The binder in this study, a 123-residue nanobody, covered a mixed surface on a Rhodobacterales thioesterase. In the starting model, its CDR2 loop ran along the edge of a target β-strand, its CDR1 and CDR3 loops rested against nearby helices, and a few framework residues extended the footprint. Nothing was measured at the bench: all structures and outcomes here were computed.

Target sequence: MGETEMTRESVIDRLLARVPYVRWLGVTVDRRGDELTAVLPFSDKLIGNPVLPALHGGVTAAFLETTAVLGLLWATLDGRHGLPDGDEGLPRLPKTIDFTVDYLRSGTARDAYARARVVRLGRRYASVQVEAWQDSRDRPFAQANGHFLMPQG

Starting binder sequence: ELQLVESGGGLVQAGGSLTVSCAASGFTSSIFAMGWSRQAPGKERELVAAIVNEKITAYADTVKGRFTISRDNAKNTLYLQMNSLKPEDTAMYYCAAEVLYTGGDDLKLRGYWGQGTQVTVSG

Modelled complex:
Amino acid sequence: MGETEMTRESVIDRLLARVPYVRWLGVTVDRRGDELTAVLPFSDKLIGNPVLPALHGGVTAAFLETTAVLGLLWATLDGRHGLPDGDEGLPRLPKTIDFTVDYLRSGTARDAYARARVVRLGRRYASVQVEAWQDSRDRPFAQANGHFLMPQG
Amino acid sequence: ELQLVESGGGLVQAGGSLTVSCAASGFTSSIFAMGWSRQAPGKERELVAAIVNEKITAYADTVKGRFTISRDNAKNTLYLQMNSLKPEDTAMYYCAAEVLYTGGDDLKLRGYWGQGTQVTVSG
């Protein structure tokens, strides 16, 4: 098999493998129909040291931002929109303008799941909402809102 | 080793404002995240606010809109501006940091805590 095509699936795989902190987190994706669910598989490393709360707040925040970027890529690379080429086999990625996380309750030492909802997608700016849950999607433990600068060709 | 020293705690009347600070020293170029937690008497320590990768801010919903976290990278100092203080904000406030290392074959995360600064809000 020669060079990998620039499909949205291949771009997501490359992001998960090549961005150092995303790779460290161990985020995977689960596709069911047209929806993309980010999965943060539990690992003891994600708790940090014993004096910090389970599923540390920095890990949670990074997982939610990663999920937002994945959602933007999923929405942007669906064949109707494109992103200009970037470095290291990735397109130029959206850049975070702001991203604010609300901790609703403590995460626990279990797998976490998240989904992004792209609220607005323009030529220059995008707005994304994210919810993360463990037991039930009806009871998220964290949520986020963010604005992104879209790359210009 | 990374060291964290909090300051700025004190007694303040309800509705008032206070800024607490956390000075980081040692190897600070590897700090991935910094934040504040608090512990009131008889309660578990809870996360208050954090900055991750210098661009992500996170807040407990109980302080959102009243507290602002910021970091001065030149001074390696983390701040928490607390406005509209309530008696339930009374707690020991702890600075925390997460450092990402290359250790052996893999990346590792290590956490650090300061000794805390007391904030007391009288009603």

Residues are numbered sequentially along each chain, not by an antibody scheme. Each step made one or more swaps in the parent, meaning the best binder so far.

## Step 1: A58W and Y59H

In CDR2, A58 lay against target V101 and Y103, while Y59 formed backbone hydrogen bonds with the same two residues. The predicted consequence of A58W with Y59H was much worse binding, and the starting design stayed the parent.

The variant could not be placed reliably on the target. Tryptophan may have been too large for the space alanine occupied, although the two swaps were not separated.

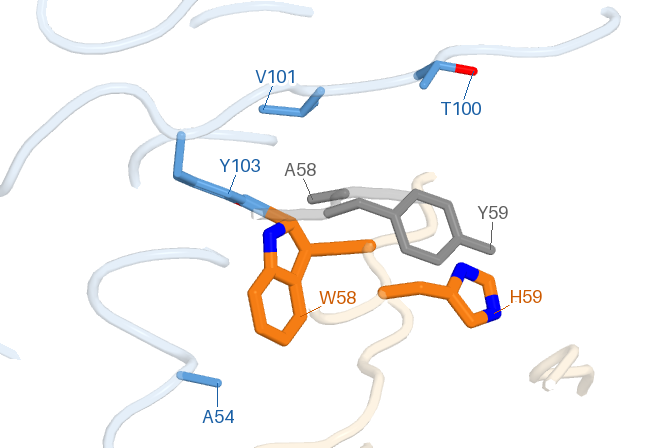
A58W and Y59H near target V101 and Y103, with old side chains in gray, new ones in orange and target residues in blue. Here and below, any dashes link polar atoms that lie close in one sampled model; a bond that most other predictions lack is treated as absent in the text.

## Step 2: L107P and L109M

Both CDR3 leucines touched target W24, and L107 also hydrogen-bonded to it through the backbone and met target P20. Relative to the parent, L107P with L109M made a better predicted binder, and both swaps were carried forward.

P107 and M109 kept the same packing partners, though the hydrogen bond disappeared. Proline may have stiffened the loop, or flexible methionine may have fitted the tryptophan ring better.

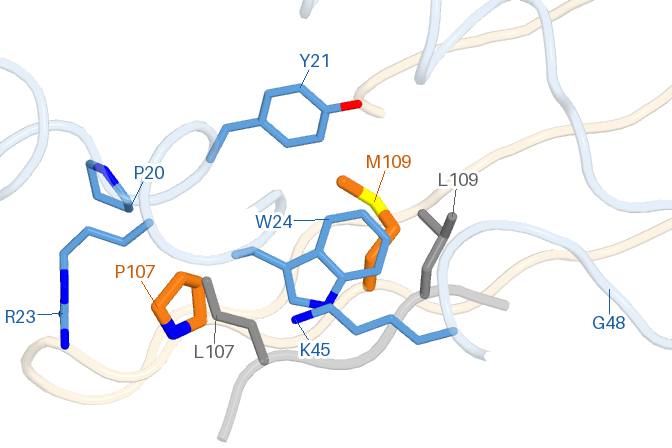
L107P and L109M beside target P20, Y21, R23 and W24.

## Step 3: E98L

In the new parent, E98 of CDR3 rested on target L55. The sequence containing E98L was predicted to bind about as tightly, so the swap was not kept.

L98 leaned on target H56 instead, while binder V52 and I56 lost touch with target A61. The charge at position 98 apparently mattered little.

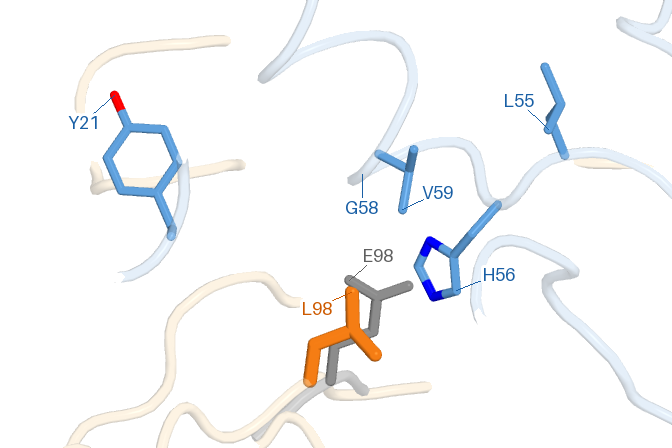
E98L among target L55, H56, G58 and V59.

## Step 4: P107Y

The binder's P107 sat against target P20 and W24. Modelling placed P107Y below the parent, and proline stayed.

Y107 touched both residues and restored the backbone hydrogen bond to target W24, and binder E44 reached target L52. These gains did not explain the decline. Proline's value may have lain in restricting the loop's shape, which can reduce the cost of ordering it on binding.

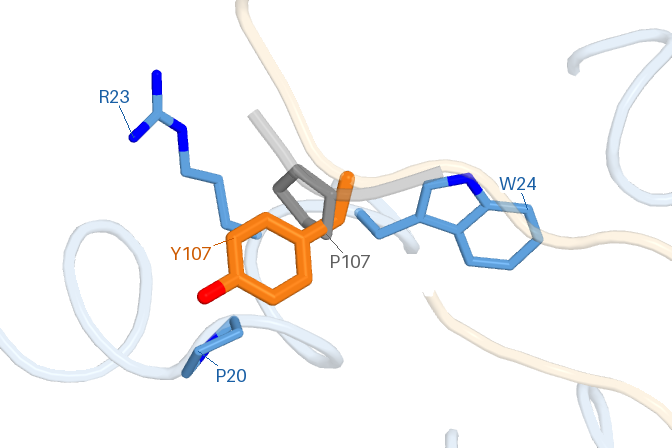
P107Y next to target P20, R23 and W24.

## Step 5: A50F, V52I, E98W and P107Y

In CDR2, A50 grazed target Y103 and V52 lay on target G58 and A61. In CDR3, E98 met target L55 and P107 met target P20 and W24. After these four swaps, the binder was expected to bind far more loosely, and the parent stood.

No dependable binding arrangement emerged. Every swap added bulk, so crowding was plausible, and P107Y had already been unfavorable alone.

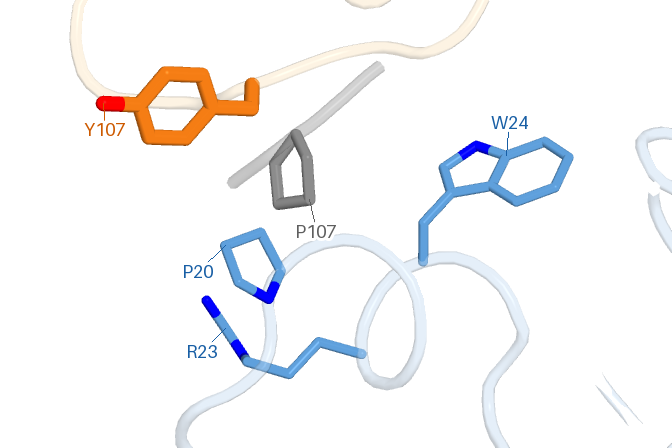
P107Y near target P20, R23 and W24, with the variant laid onto the earlier design's pose.

## Step 6: I56W, Y59S, D105T and P107M

I56 nestled among target A61, E65 and F99, and Y59 paired with the target strand. D105 made a backbone hydrogen bond to target R23, and P107 touched target P20 and W24. Together, the four swaps sharply worsened predicted binding and were discarded.

The modelled complex was too uncertain to read contacts from. Tryptophan might have overfilled the space between helix and strand, but any of the four could have contributed.

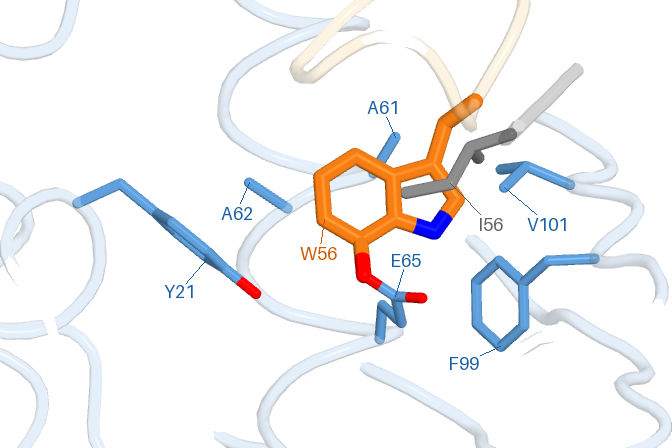
I56W amid target A61, A62, E65 and F99.

## Step 7: V52I and T57F

V52 contacted target G58 and A61, and the backbone of T57 bonded to that of target F99 and V101. Compared with the parent, V52I with T57F gave a poorer predicted binder, and neither was kept.

I52 retained valine's partners, but F57 lost the hydrogen bonds and only brushed the target strand. Disrupted strand pairing was the likely cause, though a cost from isoleucine could not be excluded.

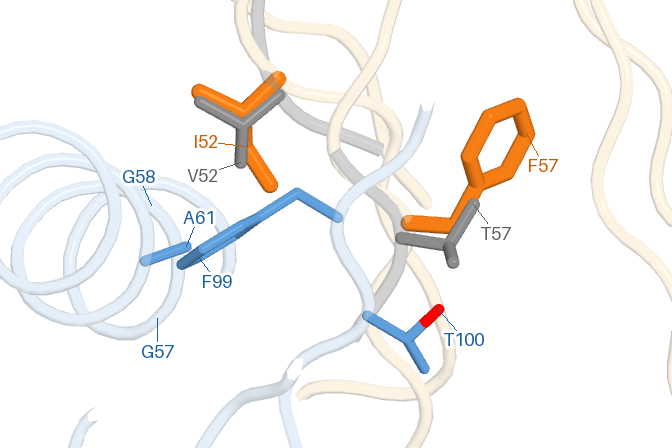
V52I and T57F facing target G58, A61, F99 and T100.

## Step 8: T57V

This swap replaced a hydroxyl with a methyl group on T57, the backbone partner of target F99 and V101. The sequence containing T57V bound with essentially unchanged computed tightness, and the parent remained.

V57 preserved the pairing, and binder L100 picked up target P20. The hydroxyl seemed dispensable, as one would expect where the backbone does the binding.

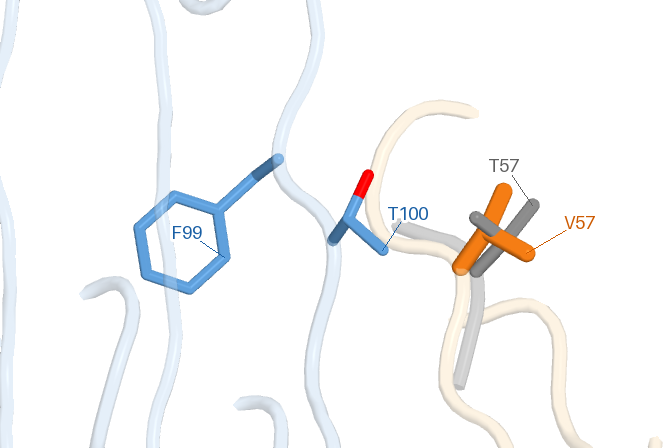
T57V alongside target F99 and T100.

## Step 9: N53R

N53 in CDR2 had no consistent contact with the target. The prediction put N53R far above the parent, and this variant became the new parent.

R53 lay against target Y21 and formed a salt bridge with target E65. Binder K55 gained a backbone hydrogen bond to target F99, while binder V52 lost target G58. Arginine probably suited the site because it was long enough to reach an aromatic ring and an acid, and could engage both.

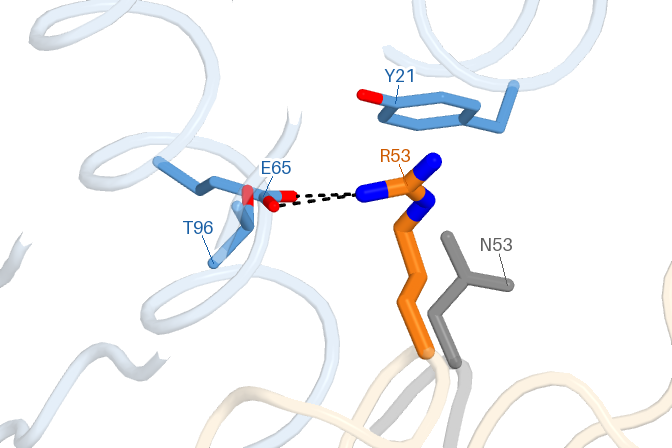
N53R with target Y21, E65 and T96.

## Step 10: A58D

The methyl group of A58 was tucked against target V101 and Y103. After A58D, the binder was predicted to hold much more loosely, so alanine stayed.

D58 kept only target Y103, and the whole binder shifted. Its L47, V52 and K55 lost packing contacts, although E98 and L100 found target N49 and W24, respectively. The likely problem was forcing a larger, charged group into a snug nonpolar site, where it would have to shed water.

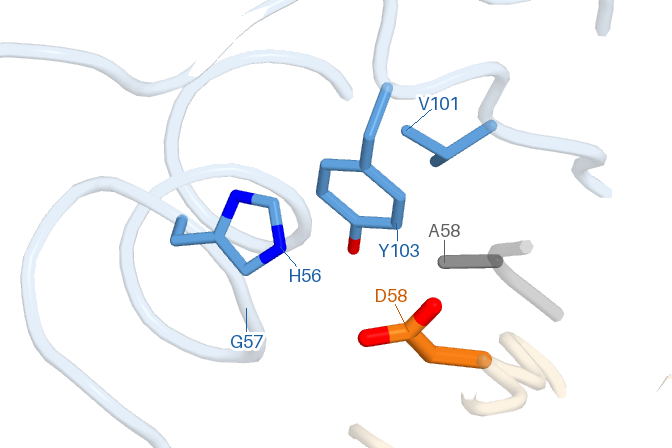
A58D close to target V101 and Y103.

## Step 11: R53N and D106G

R53 engaged target Y21 and E65, and D106 in CDR3 formed a salt bridge with target R23. With R53N and D106G, modelled binding worsened greatly, and the pair was dropped.

The binder found no trustworthy position. Undoing step 9 probably explained much of this, while glycine may have added to it by removing a second salt bridge and loosening the loop.

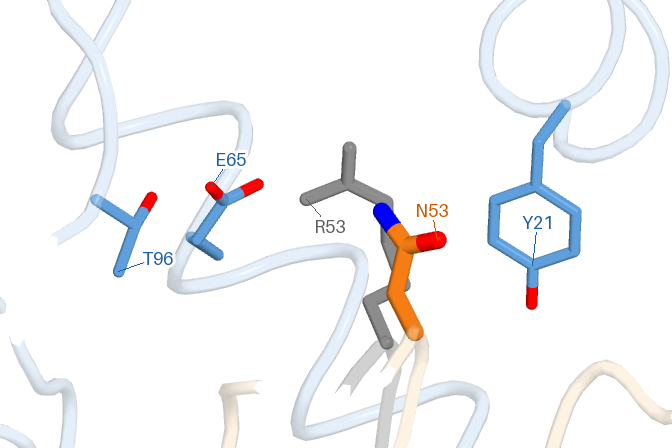
R53N near target Y21, E65 and T96.

## Step 12: F32L and E98L

F32 in CDR1 spanned target Y21 and A62, whereas E98 now only skimmed target G58 and V59. Relative to the parent, F32L with E98L made a far poorer predicted binder, which was set aside.

L32 reached target Y21 but not A62, and L98 made little contact. Since E98L alone had been neutral in an earlier parent, losing the phenylalanine ring was the likelier cause.

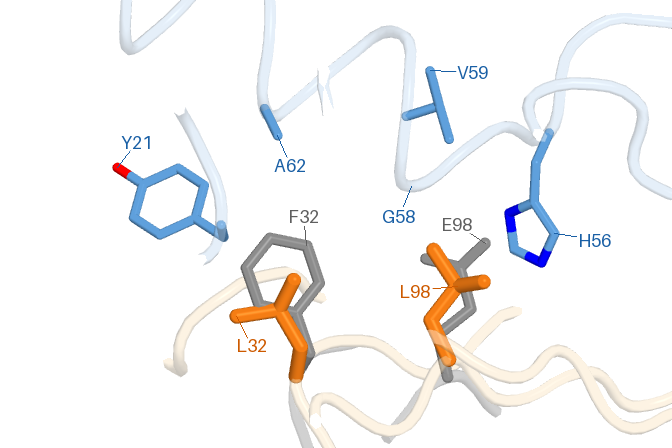
F32L and E98L around target Y21, G58, V59 and A62.

## Step 13: K55R, Y59L, K108M and M109W

K55 touched target T96 and, like Y59, paired with the target strand. M109 rested on target W24, which K108 just grazed. The sequence containing all four swaps was predicted to bind more loosely and was not retained.

R55 and L59 kept the backbone bonds, W109 stayed on target W24, and binder R53 gained a hydrogen bond to target Y21. M108 made no lasting contact, and binder P107 lost its contact with target R23. These small differences pointed to no single culprit.

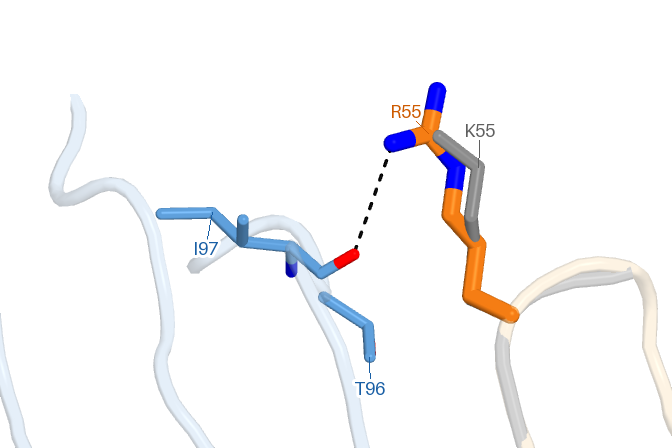
K55R beside target T96 and I97.

## Step 14: I56T, T57K, E98L and D106E

I56 contacted target A61, E65 and F99, and T57 paired with the target strand. E98 lay at the fringe of target G58 and V59, and D106 bridged to target R23. Modelling ranked the combination above the parent, and all four swaps were carried forward.

T56 hydrogen-bonded to target E65 while still touching F99, and L98 settled on target L55. K57 preserved the pairing and E106 the salt bridge. Binder R45 reached target V51, and binder V52 traded target A61 for G58 and A62. Several small adjustments may have added up, but none was isolated.

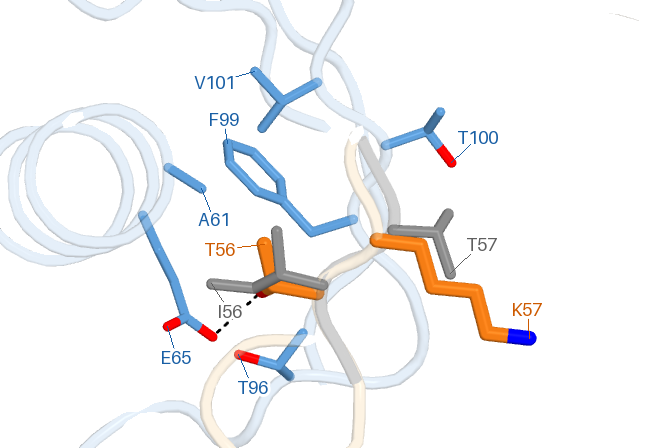
I56T and T57K by target A61, E65, F99 and V101.

## Step 15: T56V and K57T

T56 offered a hydrogen bond to target E65, and K57 paired with target F99 and V101. After T56V and K57T, the binder was expected to bind much as before, and the parent was kept.

V56 pressed against target E65 and F99 without the hydrogen bond, and T57 maintained the pairing. Unless the swaps offset each other, neither that hydrogen bond nor the lysine was essential to the previous gain.

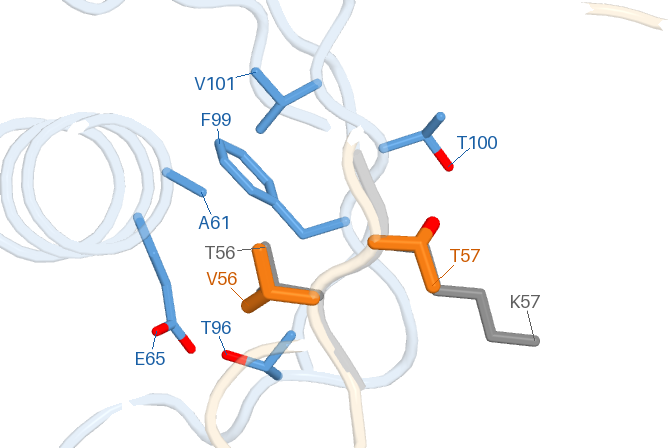
T56V and K57T opposite target E65, F99 and V101.

## What the predictions favored

The best design came from step 14 and was predicted to bind far better than the start, with a confidently modelled interface. It carried N53R, I56T, T57K, E98L, D106E, L107P and L109M.

Final binder sequence: ELQLVESGGGLVQAGGSLTVSCAASGFTSSIFAMGWSRQAPGKERELVAAIVREKTKAYADTVKGRFTISRDNAKNTLYLQMNSLKPEDTAMYYCAALVLYTGGDEPKMRGYWGQGTQVTVSG

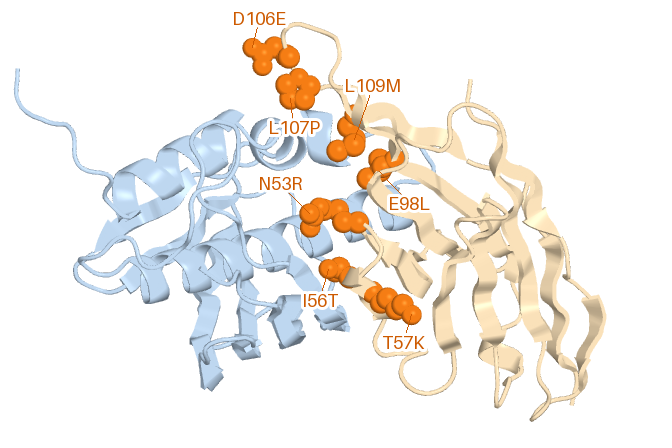
The final complex, with the target in pale blue, the binder in pale orange and side chains that differ from the start as orange spheres.

The predictions favored a CDR2 whose backbone, at positions 55, 57 and 59, paired with target F99, V101 and Y103. Along that stretch of the binder, position 57 accepted threonine, valine or lysine, position 56 suited a compact β-branched residue, and position 58 did best as a small, nonpolar alanine.

Against the helices, the clearest gain came from arginine at binder position 53, reaching target Y21 and E65. An aromatic residue at binder position 32 also appeared important. In CDR3, the favored designs covered target P20 and W24 with P107 and M109, and offered target R23 an acid at position 106.

The predictions argued most directly against aspartate at binder position 58 and tyrosine at 107. Large aromatics at 56 to 58 and replacements for Y59 also looked worth avoiding, although they were tried only alongside other swaps.